Minibinder variants against a Kingella DUF4019 protein

The starting design is a 65-residue minibinder that lays a long helix, a loop and a second helix against the DUF4019 domain-containing protein from Kingella. Every structure and change in binding described here is a computed prediction, not a measurement.

Target: MKLIRSALTTACLLATAWAVAAPSPVRMDGKILPQEFVGQMTKSERLKEYVAADETFERWTRLIGLRLQSAPQINNDPMKMAQNMAALARRQYPDMPQPNIVPQKDGAIVQFYAYQAGRNGFIESNVFRYWKGGEGLYSLQFARRSPLSSLDGNKAKDWASQNVALIKEIAHVDKRQVEKALMLR

Starting design: MKKLKKRILTLEEVYEKSDELIEDLVEQIEYAKELAKKDKRKVMGFTRFFAKKEGLLEERKAANR

Modelled complex:
């Protein structure tokens, strides 16, 4: 006599082990961001981005960006790159206040704000930290977004406070964690 | 708005001037609200703009000797 057996469904979730990218190599706001986008991965130019588990690369509130770049015309100088980023931000967002630049011992930090126009408008905070390493010019980006409609009263002040805190946080990140992550495939 | 004229700050100054930086950002939020409502240009957030303009950064490096 044949016994009745329930069918076991093998979940196609096994493929997720092959699609799951590494979590962010550093913390932002004390958080590891577990979704990775692997962009350009040449010898001299590399890009990786990270967002939270329940977000997408089109719709996020926190993003970590890692970059390796080659800027030989400025001798991969991190301070000159920070100044170039400040100039780019001023050209794109001329009605926003000037970016802030924070020199470091072996690098530079640039901080600025951007916005998206339209009914889904948001403000976007960016902090970039640049340093020169063995493979070229490295950067770490911390970016935050908030819908402009949500930033009234104390929420605006709290959000602004959090963005000032990002300057302090990015200044203390272990650069080797960024370099290591960019060298991995 | 003349509160923070110096835009190159030491990290120590960032710590010391946090309240001034926070006030500046609150004002930037208010400017962004007005700009987002009225701006006729197709203005996008920086991360998306930057991803599209990465080649322009190389041109800018050439121009900035």
């Amino acid at each position: 006599m044949k016994l009745i057996r329930s069918a076991l469904t093998t979940a196609c979730l096994l493929a997720t082990a092959w699609a799951v990218a590494a979590p962010s190599p550093v913390r932002m706001d004390g958080k590891i961001l577990p979704q990775e986008f692997v962009g350009q991965m040449t010898k001299s130019e590399r890009l990786k981005e990270y967002v939270a588990a329940d977000e997408t690369f089109e719709r996020w509130t926190r993003l970590i960006g890692l970059r390796l770049q080659s800027a030989p015309q400025i001798n991969n100088d991190p301070m000159k790159m920070a100044q170039n980023m400040a100039a780019l931000a001023r050209r794109q967002y001329p009605d926003m206040p000037q970016p802030n630049i924070v020199p470091q011992k072996d690098g530079a930090i640039v901080q600025f704000y951007a916005y998206q126009a339209g009914r889904n408008g948001f403000i976007e905070s960016n902090v970039f930290r640049y340093w020169k390493g063995g493979e070229g010019l490295y950067s770490l980006q911390f970016a935050r977004r908030s819908p402009l409609s949500s930033l009234d009263g104390n929420k605006a002040k709290d959000w602004a406070s959090q963005n000032v805190a990002l300057i302090k946080e990015i200044a203390h990140v272990d650069k080797r964690q960024v370099e290591k992550a960019l060298m991995l495939r | 708005m003349k509160k923070l004229k110096k835009r190159i700050l030491t990290l120590e100054e960032v710590y010391e001037k946090s309240d001034e930086l926070i006030e500046d950002l609150v004002e930037q939020i208010e400017y962004a609200k007005e700009l987002a409502k009225k701006d006729k240009r197709k203005v996008m957030g920086f991360t998306r703009f930057f991803a599209k303009k990465e080649g322009l950064l190389e041109e800018r490096k050439a121009a900035n000797r």

The long helix runs past target A171, V164 and Y113, while the second sets binder F46 among target M85, L88 and F128. Each step edits the parent, the best design so far.

Step 1. Problem: Binder L11 rests on target A171, and loop residue G45 grazes target Y93 and E124. Does L11H + G45K weaken binding? Solution: Yes, predicted binding falls sharply. No reliable pose emerges, so contacts cannot explain the loss.

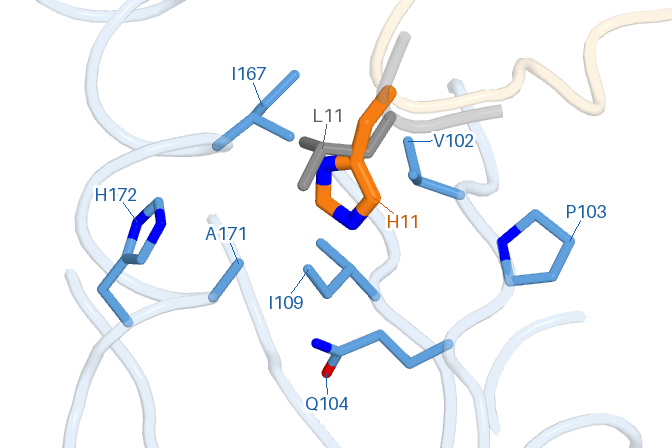
L11H near target V102, A171 and H172, with the old side chain gray, the new one orange and target residues blue. Each close-up shows one of several predicted models, with close polar atoms joined by dashes; the text counts only contacts that most of the models share.

Step 2. Problem: Binder D24 has no steady partner, and A36 shares a backbone hydrogen bond with target G118. Would D24E + A36S strengthen the grip? Solution: No, predicted binding stays roughly where it was. E24 reaches target P97 and the serine bonds to G118's backbone, perhaps just trading one bond for another.

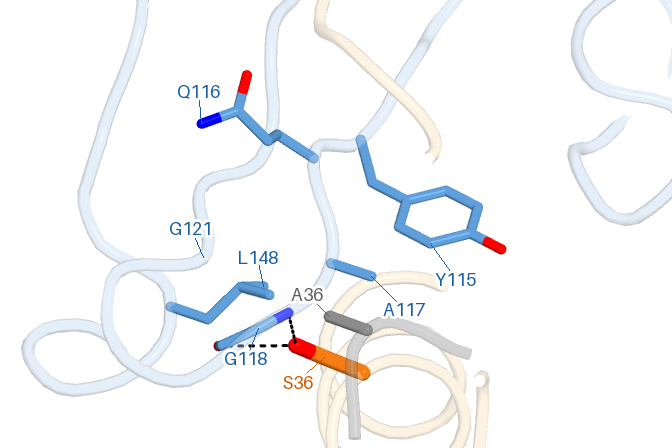
A36S beside target Q116, A117 and G118.

Step 3. Problem: Neither binder D24 nor N64 steadily touches the target. Could you advise whether D24E + N64T weakens or strengthens the grip? Solution: Neither, the modelled grip is essentially unchanged. E24 only brushes target P97 and T64 finds no partner, so both probably add little.

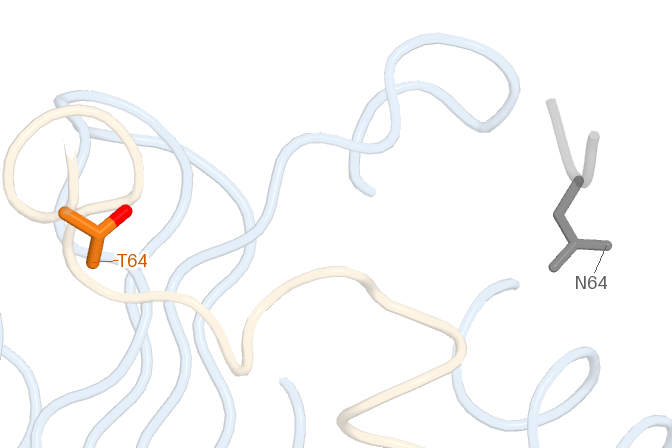
N64T, with the old binder laid onto the new pose and no target residue close enough to draw.

Step 4. Problem: In the long helix, L21 meets target V164, and L25 meets target Y113 and A160. If L21P + L25I were the only difference from the parent, would binding remain the same? Solution: No, it is predicted to decrease greatly. P21 loses its contact and I25 keeps only A160. Proline lacks the backbone hydrogen a helix needs and may distort this one, though its effect is not isolated.

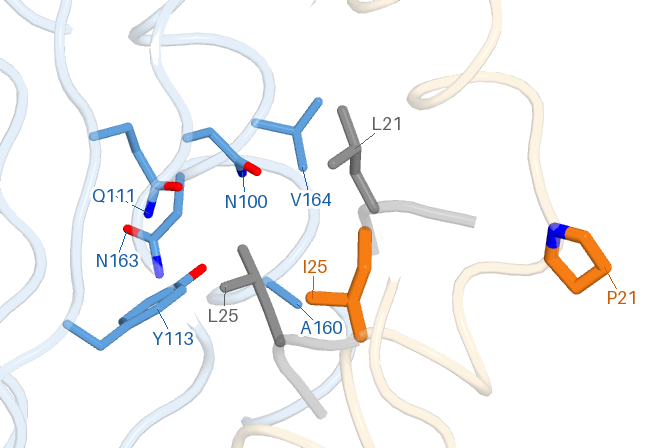
L21P + L25I facing target Y113, A160 and V164.

Step 5. Problem: Binder A36 bonds to target G118, while K61 in the third helix has no steady contact. Does A36S + K61R weaken binding? Solution: No, it strengthens predicted binding, and this becomes the parent. S36 bonds to the backbones of target Q116 and G118, possibly anchoring the long helix's end, while R61 stays unengaged. Since A36S brought no gain alongside D24E, the credit is uncertain.

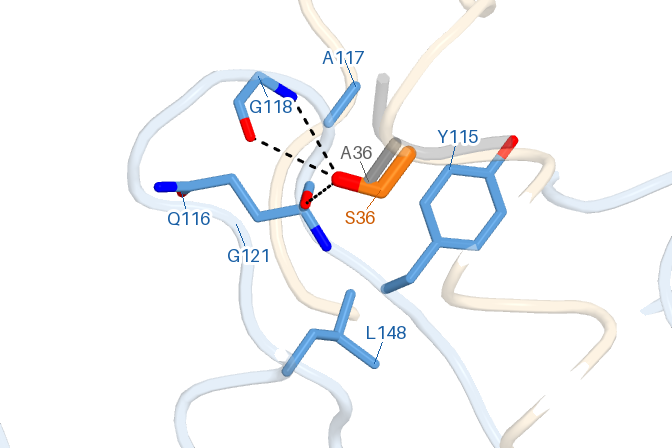
A36S with target Y115, Q116 and G118.

Step 6. Problem: Binder loop residue R41 skims target Y115; T47 nestles against target W60 and L63 and hydrogen-bonds to E124 and Q141. Would R41M + T47S strengthen the grip? Solution: No, it weakens the predicted grip. The pose shifts, M41 leans on target Y93 and Y115, and S47 keeps only its backbone bond to E124. Threonine's methyl may both fill space and orient its hydroxyl.

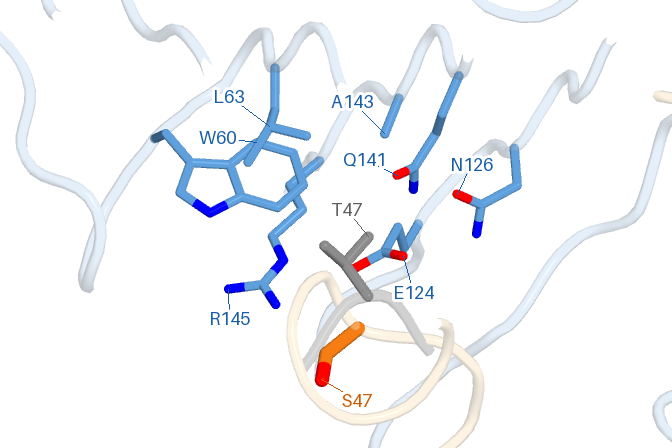
T47S among target W60, L63, E124 and Q141.

Step 7. Problem: Binder L4 grazes target P97 and Q98, and V26 lies against target K157. Does L4F + V26I weaken or strengthen the grip? Solution: It weakens it in the prediction. F4 brushes Q98 and I26 still meets K157, but binder E23 loses its salt bridge to that lysine, which may contribute.

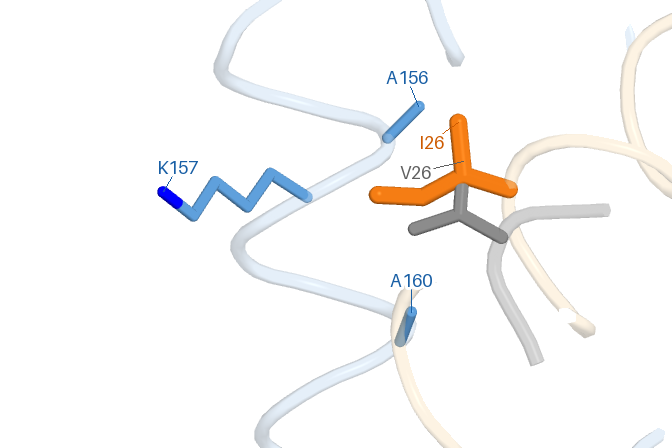
V26I beside target A156, K157 and A160.

Step 8. Problem: Binder L25 touches target Y113, and R61 has no steady partner. If L25Q + R61K were the only difference, would binding remain the same? Solution: No, it is expected to increase, and both edits carry forward. Q25 hydrogen-bonds to target Q111 and Y113 and touches V164. The restored K61 makes no steady contact, so the likelier cause is an amide satisfying polar groups that leucine cannot.

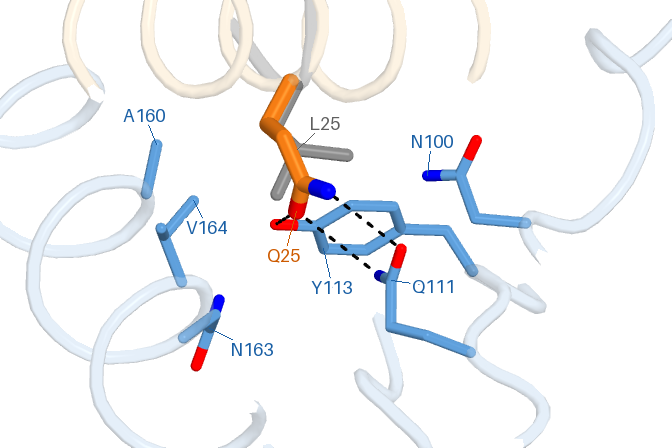
L25Q near target Q111, Y113 and V164.

Step 9. Problem: Binder F46 sits among target M85, L88, F112 and F128, while R48 skims target F57. Does F46W + R48Q weaken binding? Solution: Yes, computed binding drops. W46 adds target A89 and N126, and Q48 grazes target Q116, but binder F50 loses F128. The larger ring may crowd its neighbours despite touching more.

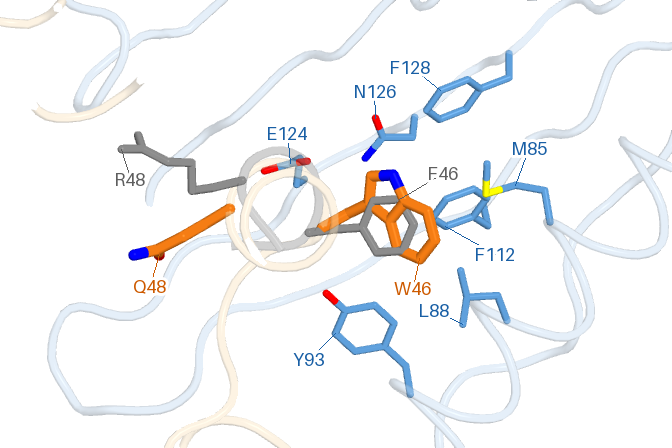
F46W + R48Q with target M85, L88, F112 and F128.

Step 10. Problem: In the second helix, R48 hardly reaches target F57, and F50 contacts target R67, M85, L88 and F128. Would R48D + F50K strengthen the grip? Solution: Yes, it strengthens predicted binding, giving a new parent. D48 forms a salt bridge with target R145. That pairing plausibly outweighs the costs of K50, which keeps only M85 and R67 and puts like charge near the latter.

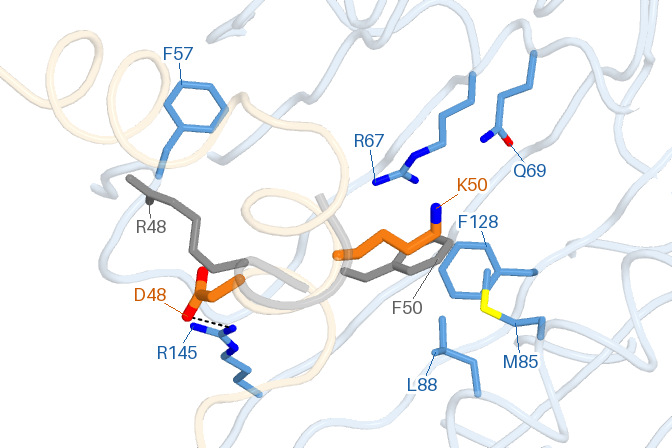
R48D + F50K near target R67, M85 and R145.

Step 11. Problem: Binder loop residue D39 hydrogen-bonds to target Y115, and terminal R65 is unengaged. Can you say whether D39H + R65K weakens or strengthens the grip? Solution: Neither, the predicted grip holds about level. H39 merely brushes target D95 and A117 and K65 stays free, suggesting the lost bond is dispensable.

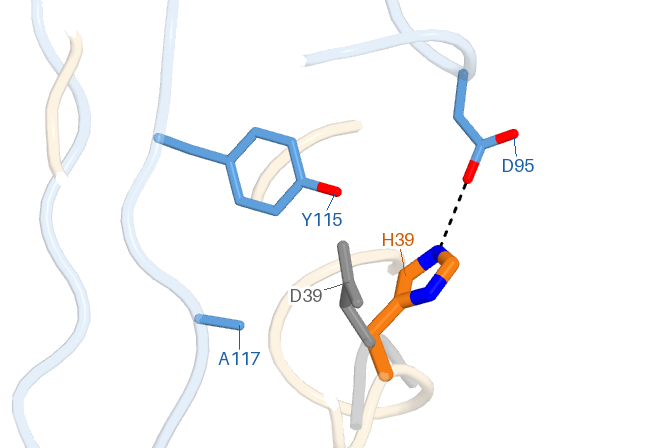
D39H beside target D95, Y115 and A117.

Step 12. Problem: Binder L9 pairs backbones with target I101, and A63 touches target F37. If L9M + A63V were the only difference, would binding remain the same? Solution: Yes, as modelled, it would stay about the same. Both contacts persist, while M9 adds target N100 and V63 adds target A19, apparently too little to matter.

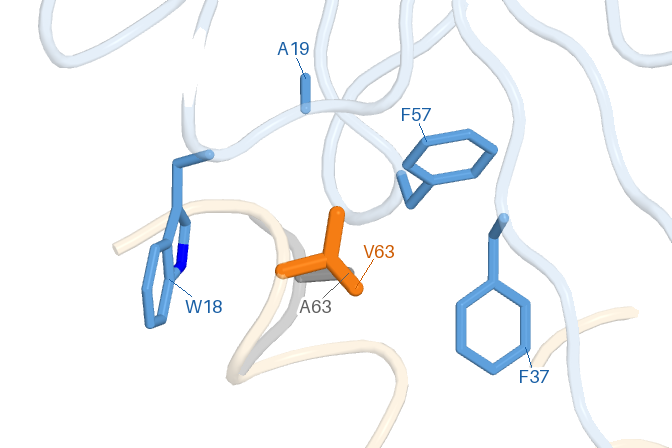
A63V near target A19 and F37.

Step 13. Problem: In the binder's opening loop, R7 hydrogen-bonds to target Q98, N100 and I101, and I8 rests on target P103. Does R7H + I8S weaken binding? Solution: No, predicted binding looks unaffected. S8 makes only glancing contact, but H7 bonds to Q98 and keeps the backbone pairing with I101, which may matter more than these side chains.

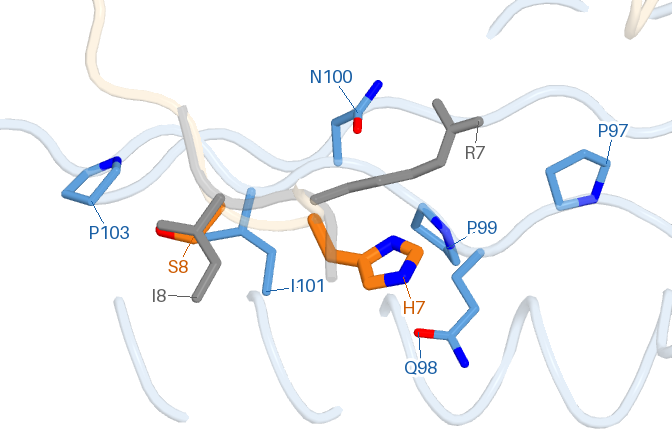
R7H + I8S along target Q98, N100, I101 and P103.

Step 14. Problem: Binder L11 meets target A171, and F49 lies against target L88 and Q92. Would L11G + F49E strengthen the grip? Solution: No, it greatly weakens the computed grip. The pose shifts, G11 only grazes target V102, and E49 has no steady contact. Stripping hydrophobic anchors from two helices is the likely cause, with neither edit isolated.

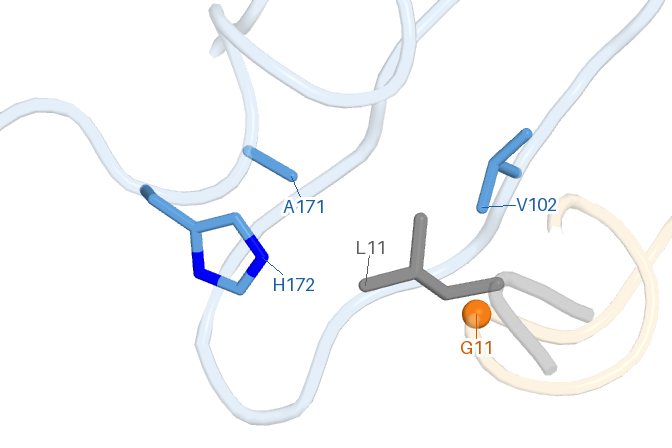
L11G near target V102, A171 and H172.

Step 15. Problem: Binder S36 and R41 bond to the backbones of target G118 and Q92, respectively. Does S36M + R41Q weaken or strengthen the grip? Solution: Neither, little change is predicted. M36 settles against target Y115, G121, F122 and L148, while Q41 skims target A117. The lost bonds and reduced packing by binder I29 may cancel that gain.

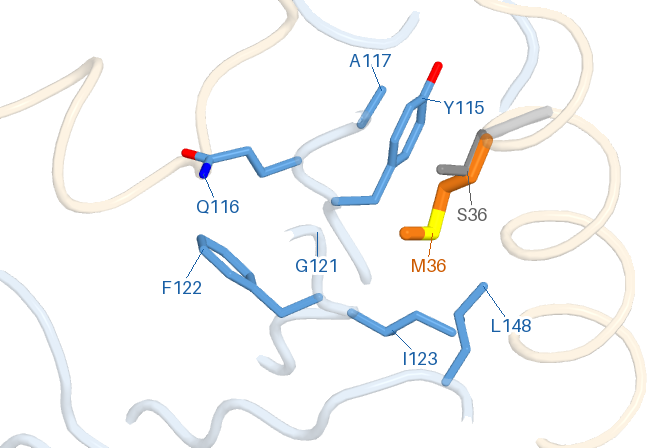
S36M among target Y115, G121, F122 and L148.

Step 16. Problem: Binder V43 touches target Y93 and Y115 and pairs backbones with A117; A63 meets target F37. With V43L + A63S as the only difference, would binding remain the same? Solution: Yes, it is expected to stay similar. The backbone bond goes, but both new residues keep their aromatic partners, which seems sufficient.

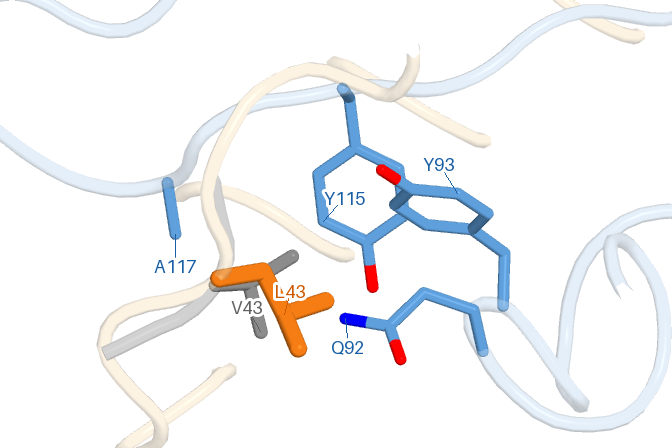
V43L beside target Y93, Y115 and A117.

Step 17. Problem: Binder R7 bonds to target Q98, N100 and I101, and F46 nests among target M85, L88, Y93, F112 and F128. Does R7M + F46T weaken binding? Solution: Yes, the predicted loss is large. M7 retains only the I101 bond of these, and T46 touches just F112 within that pocket. Since position 7 tolerates histidine, the emptied pocket is the likelier cause.

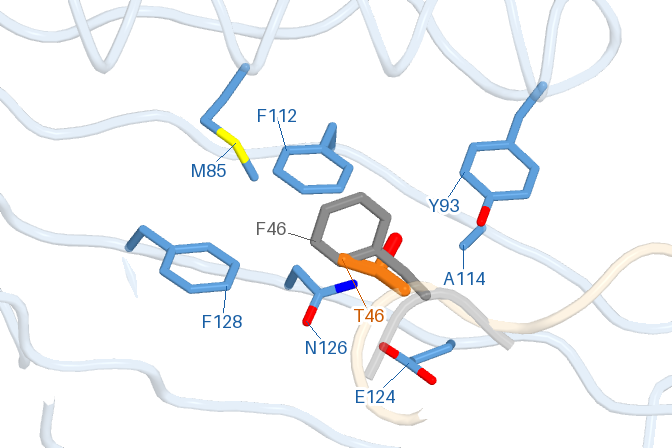
F46T among target M85, Y93, F112 and F128.

The best design is the parent from step 10, carrying L25Q + A36S + R48D + F50K, and it is predicted to bind far better than the start.

Final design: MKKLKKRILTLEEVYEKSDELIEDQVEQIEYAKELSKKDKRKVMGFTDFKAKKEGLLEERKAANR

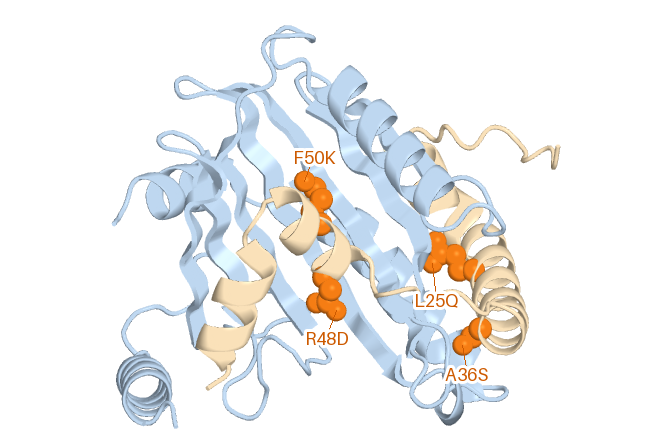
The final complex, with the target pale blue, the binder pale orange and side chains that differ from the start as orange spheres.

Because edits come in pairs, lessons about single positions are inferences. The predictions favor hydrophobic anchors at binder L11, F46 and F49, with phenylalanine fitting position 46 better than tryptophan or threonine. They also favor polar side chains with matching partners: glutamine at 25 for target Q111 and Y113, threonine at 47 for target E124 and Q141, aspartate at 48 for target R145, and possibly serine at 36. Binder positions 7 to 9, 39, 43 and 63 appear more forgiving. The predictions argue against proline within the long helix, shrinking the anchors or making them polar, and perhaps added bulk at binder positions 4, 26 and 45.